# A nanobody against an IS110-family transposase domain

The target is a bacterial IS116/IS110/IS902 transposase C-terminal domain-containing protein, possibly one domain of it: MHLIPQSKLAQNIQSITGFGIICATELAAEIGTISRFASEPALARYIGMAPLDNSSGVYSGTKAGKQINRRAKAAMMTAVARHYYHTPQSKEYYLKKRAEGKKHNQAVRSLGRHITRVIWSLVKHDKFYVERVNLKESA

The starting binder is a 116-residue nanobody: QVQLVESGGGLVRTGGSLRLSCAASGSIFGFFHMKWYRQAPGLQREWIATIYFNGRTEYASSVEGRFTGSRENEETVYLYLNNLEPEDTAVYYCEVLVLETDETYWGQGTQVTVSS

The two are predicted to dock like this:
């Protein structure tokens, strides 16, 4: 891994507590770039963080938009479980879901759905901020 | 949904120090960036600092070395203003970017006045 430069996507994912270099690199490799997804919900579906009981077959998309990437899902589940253990507000959310009767994996996946939105936003704003700073210095 | 509470402004003499705070509530996971801006009378609003959700910071060259941002917890960010000069007189605003919703919120501002 030290011989391959870490992508900006992996760097943004790794900035989240609980998302170490191994999980962040695996997720970045399986996702590629978030621009290939039409929307944040499409990314969430691809990485297995969307509810499984959505109306299947109603909205036929590309092959990537229809199937779950099982490696990405495994990496997300691992990282999200580490994340909530070290993050008080996320731990509170997890415990709330368990108190509501959700099983461990259901609670972790539910939290992972929210973290997918964070990943989407981190990549979007990191690129925008870097471009703004570069323009300011070149003027 | 998200509510901002700013505090810490006031009147100080040249060379003095202040601590500004910005607290964002209603964020369920503490995933927000907090930015500080200031606006002196008759001038455009100027970005001065960003405190990222993970505690990393960036500063405008005009304040680097004098101002320090830190994240107290998942809801609160401080901005320490040191070695204040009259040119630092402005209304200081916090802006919160909530990462989960991609929404931004502004505080109402806190006045910092530096007397000679």
């Amino acid at each position: 891994m030290h011989l391959i430069p870490q992508s900006k996507l992996a760097q943004n994912i790794q900035s989240i507590t609980g998302f170490g270099i191994i999980c962040a690199t695996e997720l970045a490799a399986e996702i590629g770039t978030i621009s290939r997804f039409a929307s944040e919900p499409a990314l969430a579906r691809y990485i297995g963080m969307a509810p499984l009981d959505n109306s299947s077959g109603v909205y036929s998309g590309t092959k990537a938009g229809k199937q779950i990437n099982r490696r990405a899902k495994a990496a997300m589940m691992t990282a999200v479980a580490r994340h909530y253990y070290h993050t008080p507000q996320s731990k509170e959310y997890y415990l709330k879901k368990r108190a509501e009767g959700k099983k461990h994996n259901q609670a972790v996946r539910s939290l992972g759905r929210h973290i997918t939105r964070v990943i989407w936003s981190l990549v979007k704003h990191d690129k925008f901020y870097v471009e703004r700073v570069n323009l300011k210095e070149s003027a | 949904q998200v509510q901002l509470v700013e505090s810490g402004g006031g009147l100080v003499r040249t060379g003095g120090s202040l601590r500004l705070s910005c607290a964002a509530s209603g964020s369920i996971f503490g995933f927000f960036h907090m930015k500080w801006y200031r606006q002196a009378p008759g001038l455009q609003r100027e970005w001065i600092a960003t405190i990222y959700f993970n505690g990393r910071t960036e500063y405008a060259s005009s304040v680097e070395g004098r101002f320090t941002g830190s994240r107290e917890n998942e809801e609160t960010v401080y901005l320490y203003l040191n070695n204040l000069e009259p040119e630092d007189t402005a209304v200081y605003y916090c802006e919160v970017l909530v990462l989960e919703t991609d929404e931004t919120y502004w505080g109402q501002g806190t006045q910092v006045t530096v007397s000679s």

The site is largely helical. Target residues I16, L111, V118 and L122 offer hydrophobic surface, alongside polar S15, Q89, H114, S121 and H125 and positively charged R117 and K124. Numbering runs sequentially along each chain, without an antibody scheme.

All structures and binding outcomes here are computed predictions, and none is measured in an assay. Each mutant is made from, and compared with, the best nanobody so far, called the incumbent.

## The CDR3 and CDR2 contacts

The first mutation is E100L in CDR3, where the glutamate hydrogen-bonds to target H114 and forms a salt bridge with R117. Benchmarked against the incumbent, the mutant ranks far lower for predicted binding. It has no reliable pose, but leucine can supply neither polar interaction, which probably explains the loss.

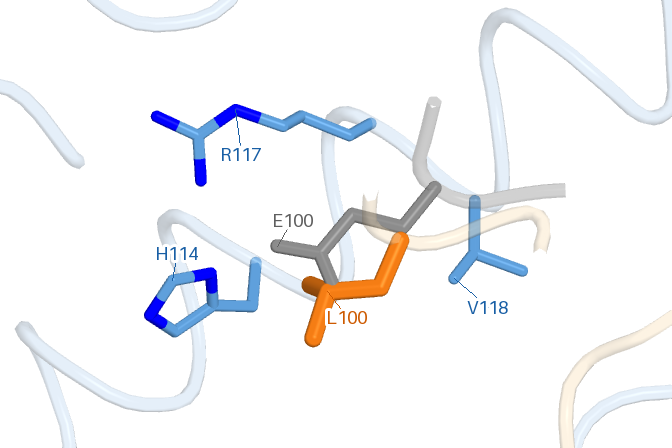
Binder mutation E100L beside target H114, R117 and V118, with the old side chain gray, the new one orange and target residues blue. These views use one predicted model apiece and draw its polar contacts as dashes; the text goes by what most predictions agree on, which may be fewer bonds.

F53Y comes with L99D. In CDR2, F53 rests against target S15, I16 and L122; in CDR3, L99 covers target V118, S121 and L122 and bonds to S121 through its backbone. The prediction for the pair is severe impairment. No dependable pose emerges. Burying a charge against hydrophobic side chains is the likelier problem, though the tyrosine may contribute.

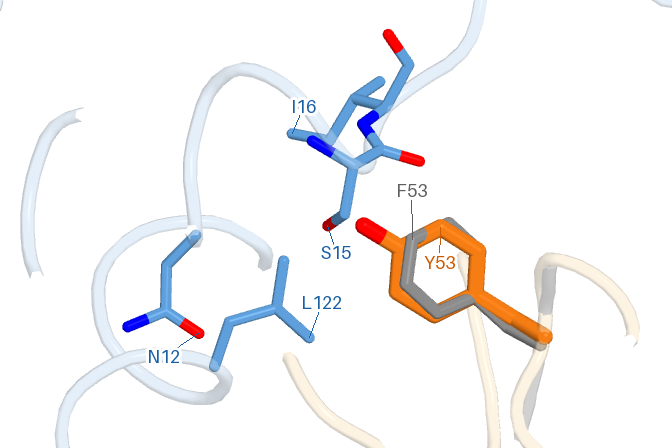
F53Y, overlaid on the earlier pose, near target S15, I16 and L122.

F53H revisits that phenylalanine, together with I28T in CDR1, where isoleucine grazes target Q89 and H114. With these mutations, the incumbent is expected to be far outperformed as a binder, and both are carried forward. H53 keeps the packing and adds a hydrogen bond to target S15, while T28 only brushes Q89. Histidine plausibly suits this partly polar patch, but the comparison cannot apportion the credit.

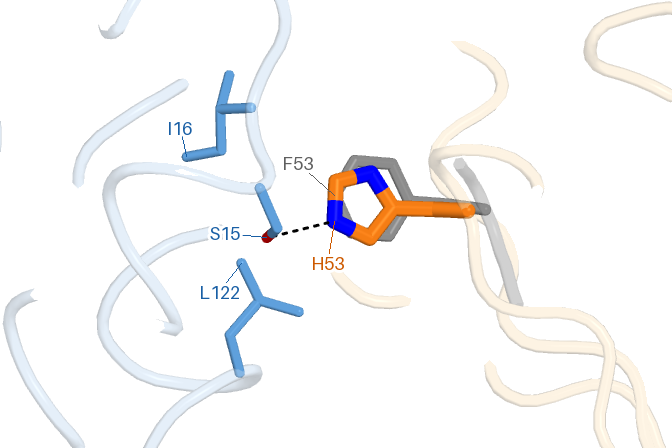
F53H with target S15, I16 and L122.

## CDR1 and the hydrophobic surface

The next mutant combines F29Y, F31L and L99N. F29 lies against target S90, Y93, L111 and H114, F31 against I16, H83, I115 and V118, and L99 across V118 and L122. Under these mutations, the modelled interface becomes much weaker. The binder cannot be placed with confidence. Three hydrophobic contacts change together, and the polar asparagine is only one suspect.

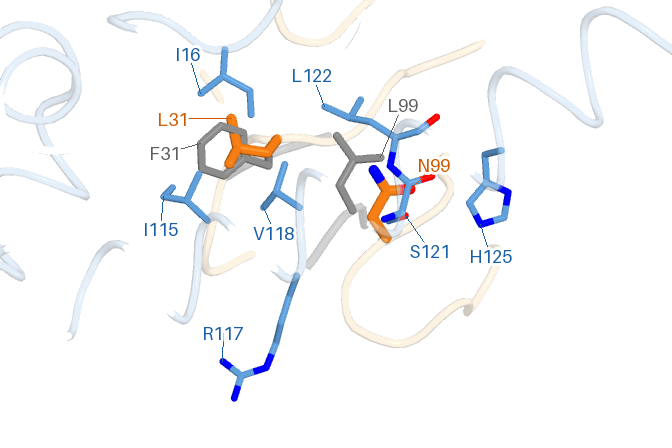
L99N and F31L, overlaid on the earlier pose, near target I16, V118 and L122.

G30L and F31P alter a glycine whose backbone bonds to target Q89 and the phenylalanine covering I16 and V118. Against the incumbent, this mutant ranks far lower in predicted binding. Its pose is uncertain. Replacing flexible glycine and introducing rigid proline next door could well distort CDR1.

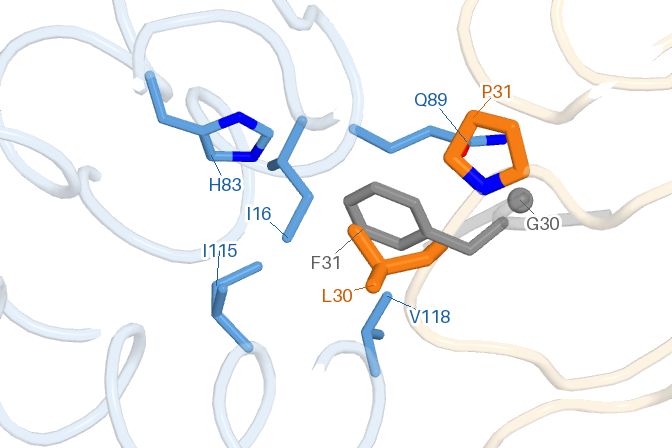
F31P and G30L, overlaid on the earlier pose, near target I16, Q89 and V118.

T28L and V98D replace a threonine that just reaches target Q89 and a CDR3 valine with no persistent target contact. The computed verdict is a large impairment. There is no trustworthy pose, and the old contacts do not explain the result. V98 may support the shape of CDR3, which a charge could upset.

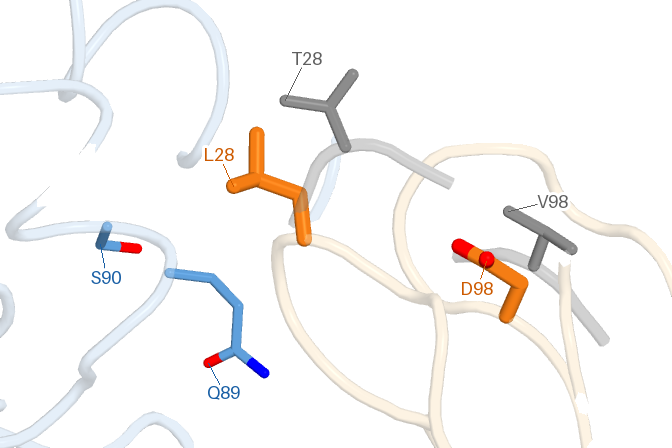
T28L and V98D with target Q89 and S90.

F29K, K35R and E100R come next. F29 packs against target Y93 and L111, K35 has no lasting contact, and E100 pairs with target R117. If these mutations go ahead, the incumbent is predicted to remain much the better binder. The model finds no convincing pose. Lysine would bring charge to a hydrophobic contact, and R100 would face another arginine; either could be costly.

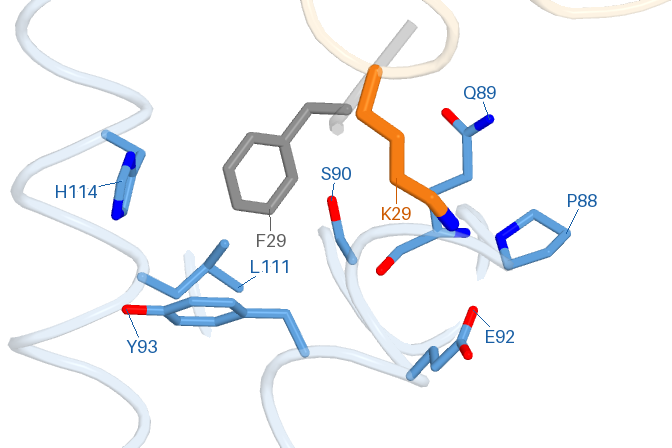
F29K, overlaid on the earlier pose, near target Y93, L111 and H114.

F29Q, T50F and L99N change the ring against target L111, a CDR2 threonine without a steady partner, and the leucine over target V118 and L122. The interface is expected to become far weaker. Again the pose is unresolved. Two amides probably cover these surfaces poorly, although the bulk added at 50 could also disturb the nanobody.

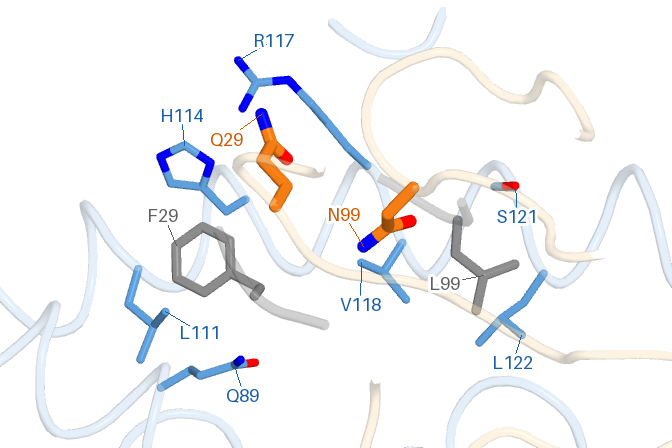
F29Q and L99N, overlaid on the earlier pose, near target L111, V118 and L122.

F29M and F31Y replace the two CDR1 rings that meet target Y93 and L111 on one side and I16 and V118 on the other. The mutant ranks far below the incumbent for predicted binding. M29 retains target L111 and H114 but loses S90 and Y93. Y31 gives up target I115 and gains hydrogen bonds to T17, including its backbone. Reduced coverage at 29 seems the likelier cause.

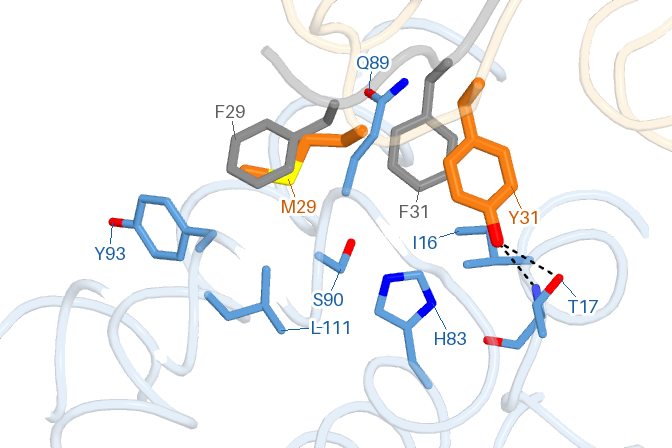
F31Y and F29M with target I16, T17, Y93 and L111.

## The polar rim and the patch around target I16

T28V, G30K and D102S act on polar contacts. T28 skims target Q89, G30 bonds to it through the backbone, and D102 in CDR3 hydrogen-bonds to target S121 and H125 and pairs with K124. The prediction is a probable wash, so the incumbent stays. V28 still skims Q89, while K30 keeps the backbone bond and adds packing. S102 bonds to S121 and touches H125, without the salt bridge. Elsewhere, binder F29, F31 and E75 each lose a contact. These rim positions appear tolerant, though gains may offset losses.

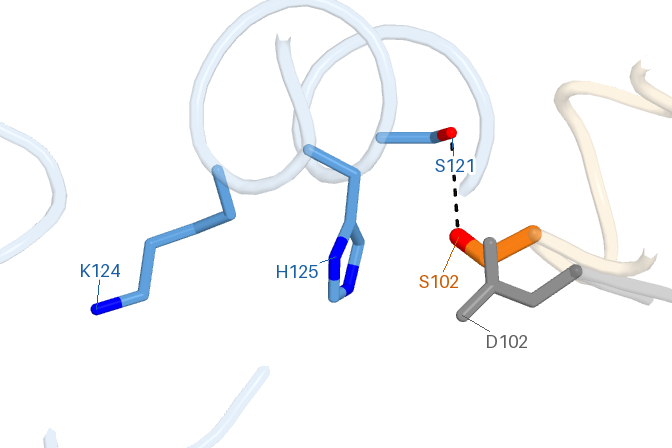
D102S with target S121, K124 and H125.

F31Y returns, now with E100D and T101S. F31 covers target I16, H83, I115 and V118, E100 engages H114 and R117, and T101 has no regular contact. With this set, the incumbent is predicted to be outperformed, and all three are kept. Y31 again bonds to target T17, the shorter D100 preserves both polar interactions, and S101 remains unengaged. The backbone bond to target Q89 passes from G30 to T28 and F29, while binder E74 gains target P88 but loses the help of neighbouring E75's bond to Q89, and H53 leaves I16. No single mutation can be credited, but tolerance of Y31 here strengthens the earlier suspicion of F29M.

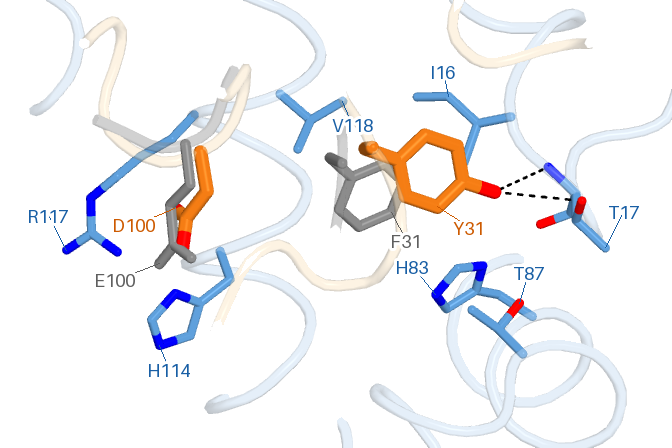
F31Y and E100D with target I16, T17, H114 and R117.

Y31M alone removes the ring that packs against target I16, H83 and V118 and hydrogen-bonds to T17. The modelled interface becomes stronger, and this mutant is the new incumbent. M31 touches just I16 and V118, so the gain comes with fewer contacts. A flexible hydrophobic chain may fit here more easily, without a hydroxyl to strip of water.

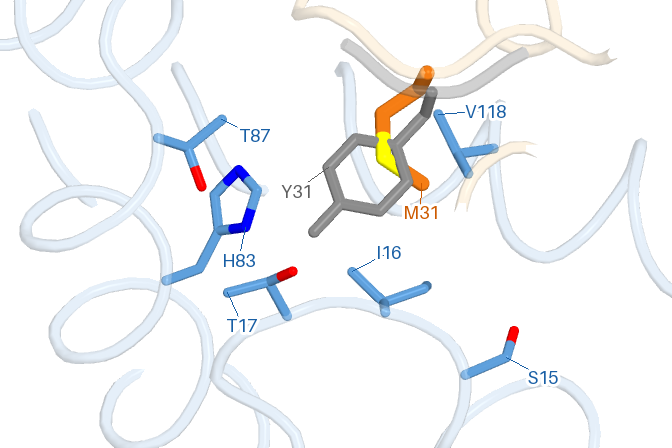
Y31M with target I16, T17, H83 and V118.

H53F restores the original residue where histidine bonds to the side chain and backbone of target S15 and touches L122. Benchmarked against the incumbent, it ranks about equally for predicted binding, and H53 stays. F53 packs against target I16, while M31 shifts from I16 to H83. Hydrophobic packing may compensate for the lost bonds. This cautions against crediting histidine alone for the earlier gain with I28T, although the background has since changed.

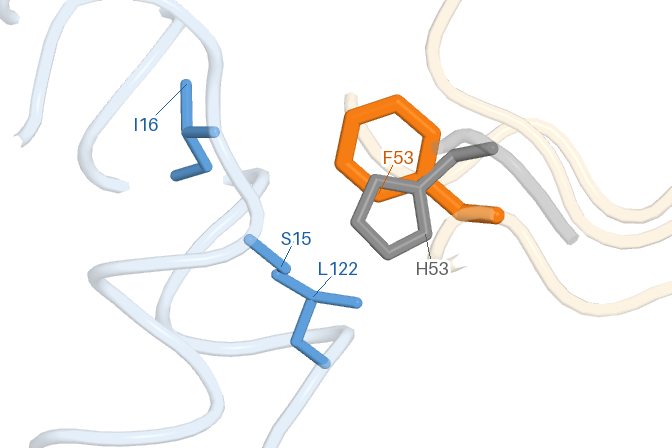
H53F with target S15, I16 and L122.

## CDR3 and the helix bearing target R117

T28H and D100Y replace a threonine whose backbone bonds to target Q89 and the aspartate that engages H114 and R117. The expected result is severe impairment. The pose shifts: H28 keeps the backbone bond, but Y100 only grazes target H114, R117 and V118. Binder F29 loses target L111, despite new contacts elsewhere with Q89 and H125. Removing the acid is the likelier cause, echoing E100L.

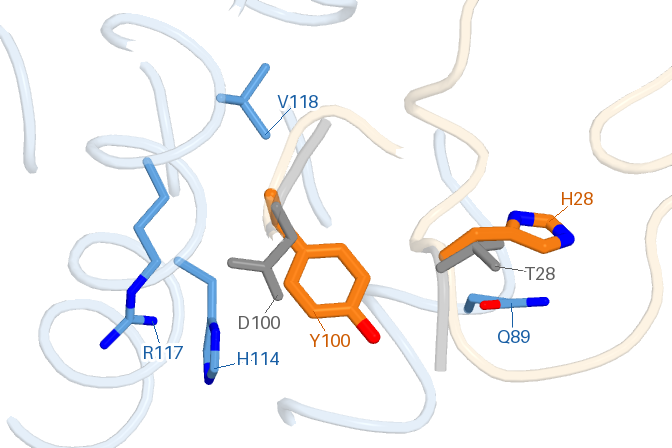
D100Y and T28H with target Q89, H114, R117 and V118.

Y52K and D100G remove a CDR2 ring resting on target K127 and, again, the partner of R117. The incumbent is predicted to remain by far the better binder. In a shifted pose, K52 forms a salt bridge with target D126, G100 bonds to S121 through its backbone, and T28 loses its bond to Q89. The new ion pair apparently cannot make up for what is lost.

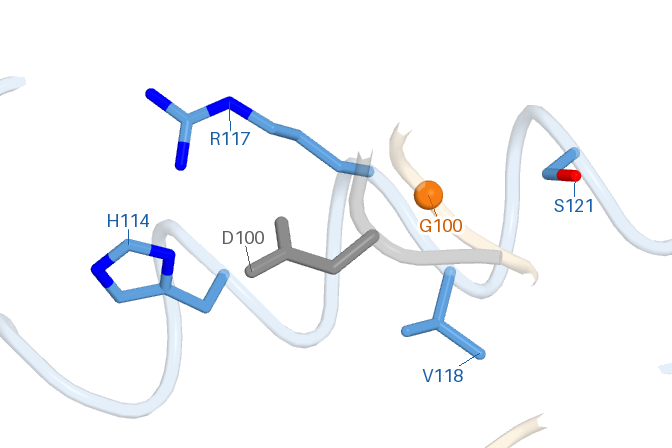
D100G with target H114, R117, V118 and S121.

F29Y, G30Y and L99F enlarge three residues. F29 packs around target Y93 and L111 and bonds to Q89 through its backbone, G30 brushes Q89, and L99 covers V118, S121 and L122. The computed interface becomes much weaker. With no secure pose to inspect, crowding is a plausible explanation: hydrophobic character alone may not suffice.

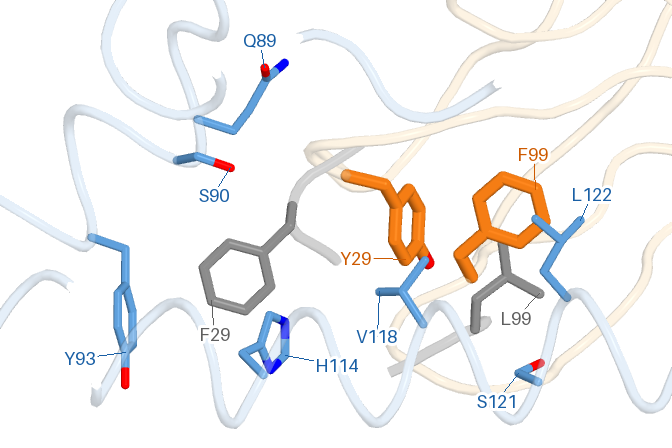
F29Y and L99F, overlaid on the earlier pose, near target Y93, H114, V118 and L122.

N54S accompanies another D100Y. N54 in CDR2 lightly touches target S15 and F128, while D100 holds H114 and R117. The mutant ranks far below the incumbent for predicted binding. No reliable pose results. N54S is not tested alone, but every mutant lacking an acid at 100 fares badly, which points to the tyrosine.

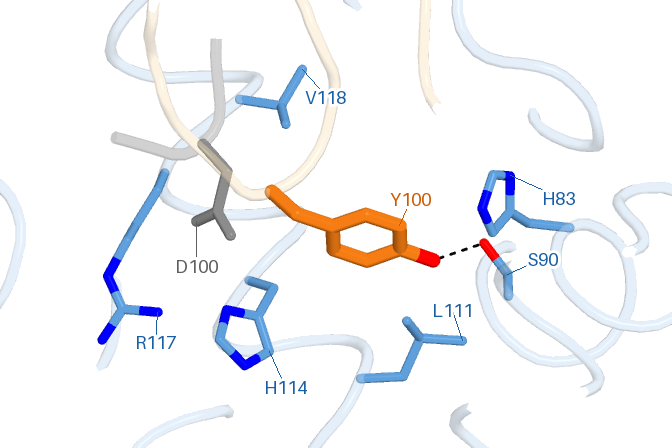
D100Y with target H114, R117 and V118.

D102N neutralizes the aspartate that bonds to target S121 and H125 and pairs with K124. The predicted effect is a wash, and D102 is retained. N102 keeps only the hydrogen bond to H125. As D102S also suggests, this salt bridge seems dispensable, perhaps because water competes for it at the rim.

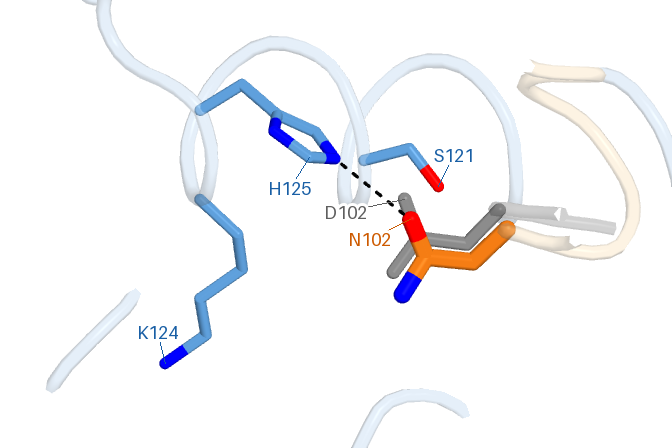
D102N with target S121, K124 and H125.

## The assembled interface

The best design overall is the Y31M mutant, which carries I28T, F31M, F53H, E100D and T101S relative to the start: QVQLVESGGGLVRTGGSLRLSCAASGSTFGMFHMKWYRQAPGLQREWIATIYHNGRTEYASSVEGRFTGSRENEETVYLYLNNLEPEDTAVYYCEVLVLDSDETYWGQGTQVTVSS

It ranks far above the starting nanobody for predicted binding, and its modelled interface is confident.

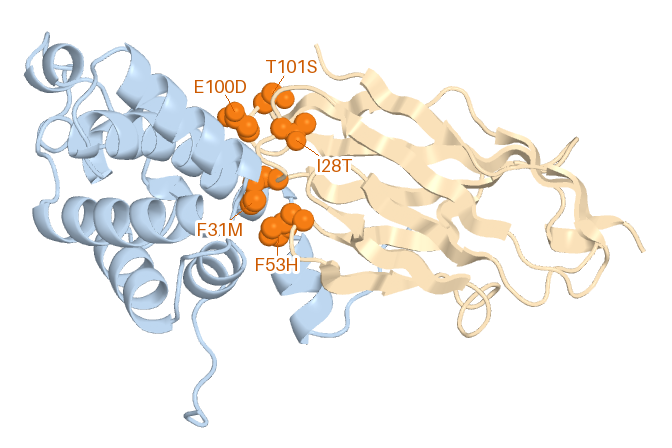
The final complex, with the target pale blue, the binder pale orange and side chains that differ from the start as orange spheres.

The predictions favor hydrophobic contacts braced by an acid at binder position 100, aspartate or glutamate, facing target H114 and R117. They favor keeping F29 against target Y93 and L111, and L99 against V118 and L122, although neither is ever mutated alone. At binder position 31, methionine is preferred to tyrosine over target I16 and V118.

There is more freedom at the edges. Binder position 53 accepts histidine or phenylalanine, position 102 accepts a neutral polar residue, and CDR1 bonds to target Q89 through its backbone. The predictions argue against removing or reversing the charge at 100 and, less directly, against polar or bulkier residues at 29 and 99, proline at 31 and a charge at 98.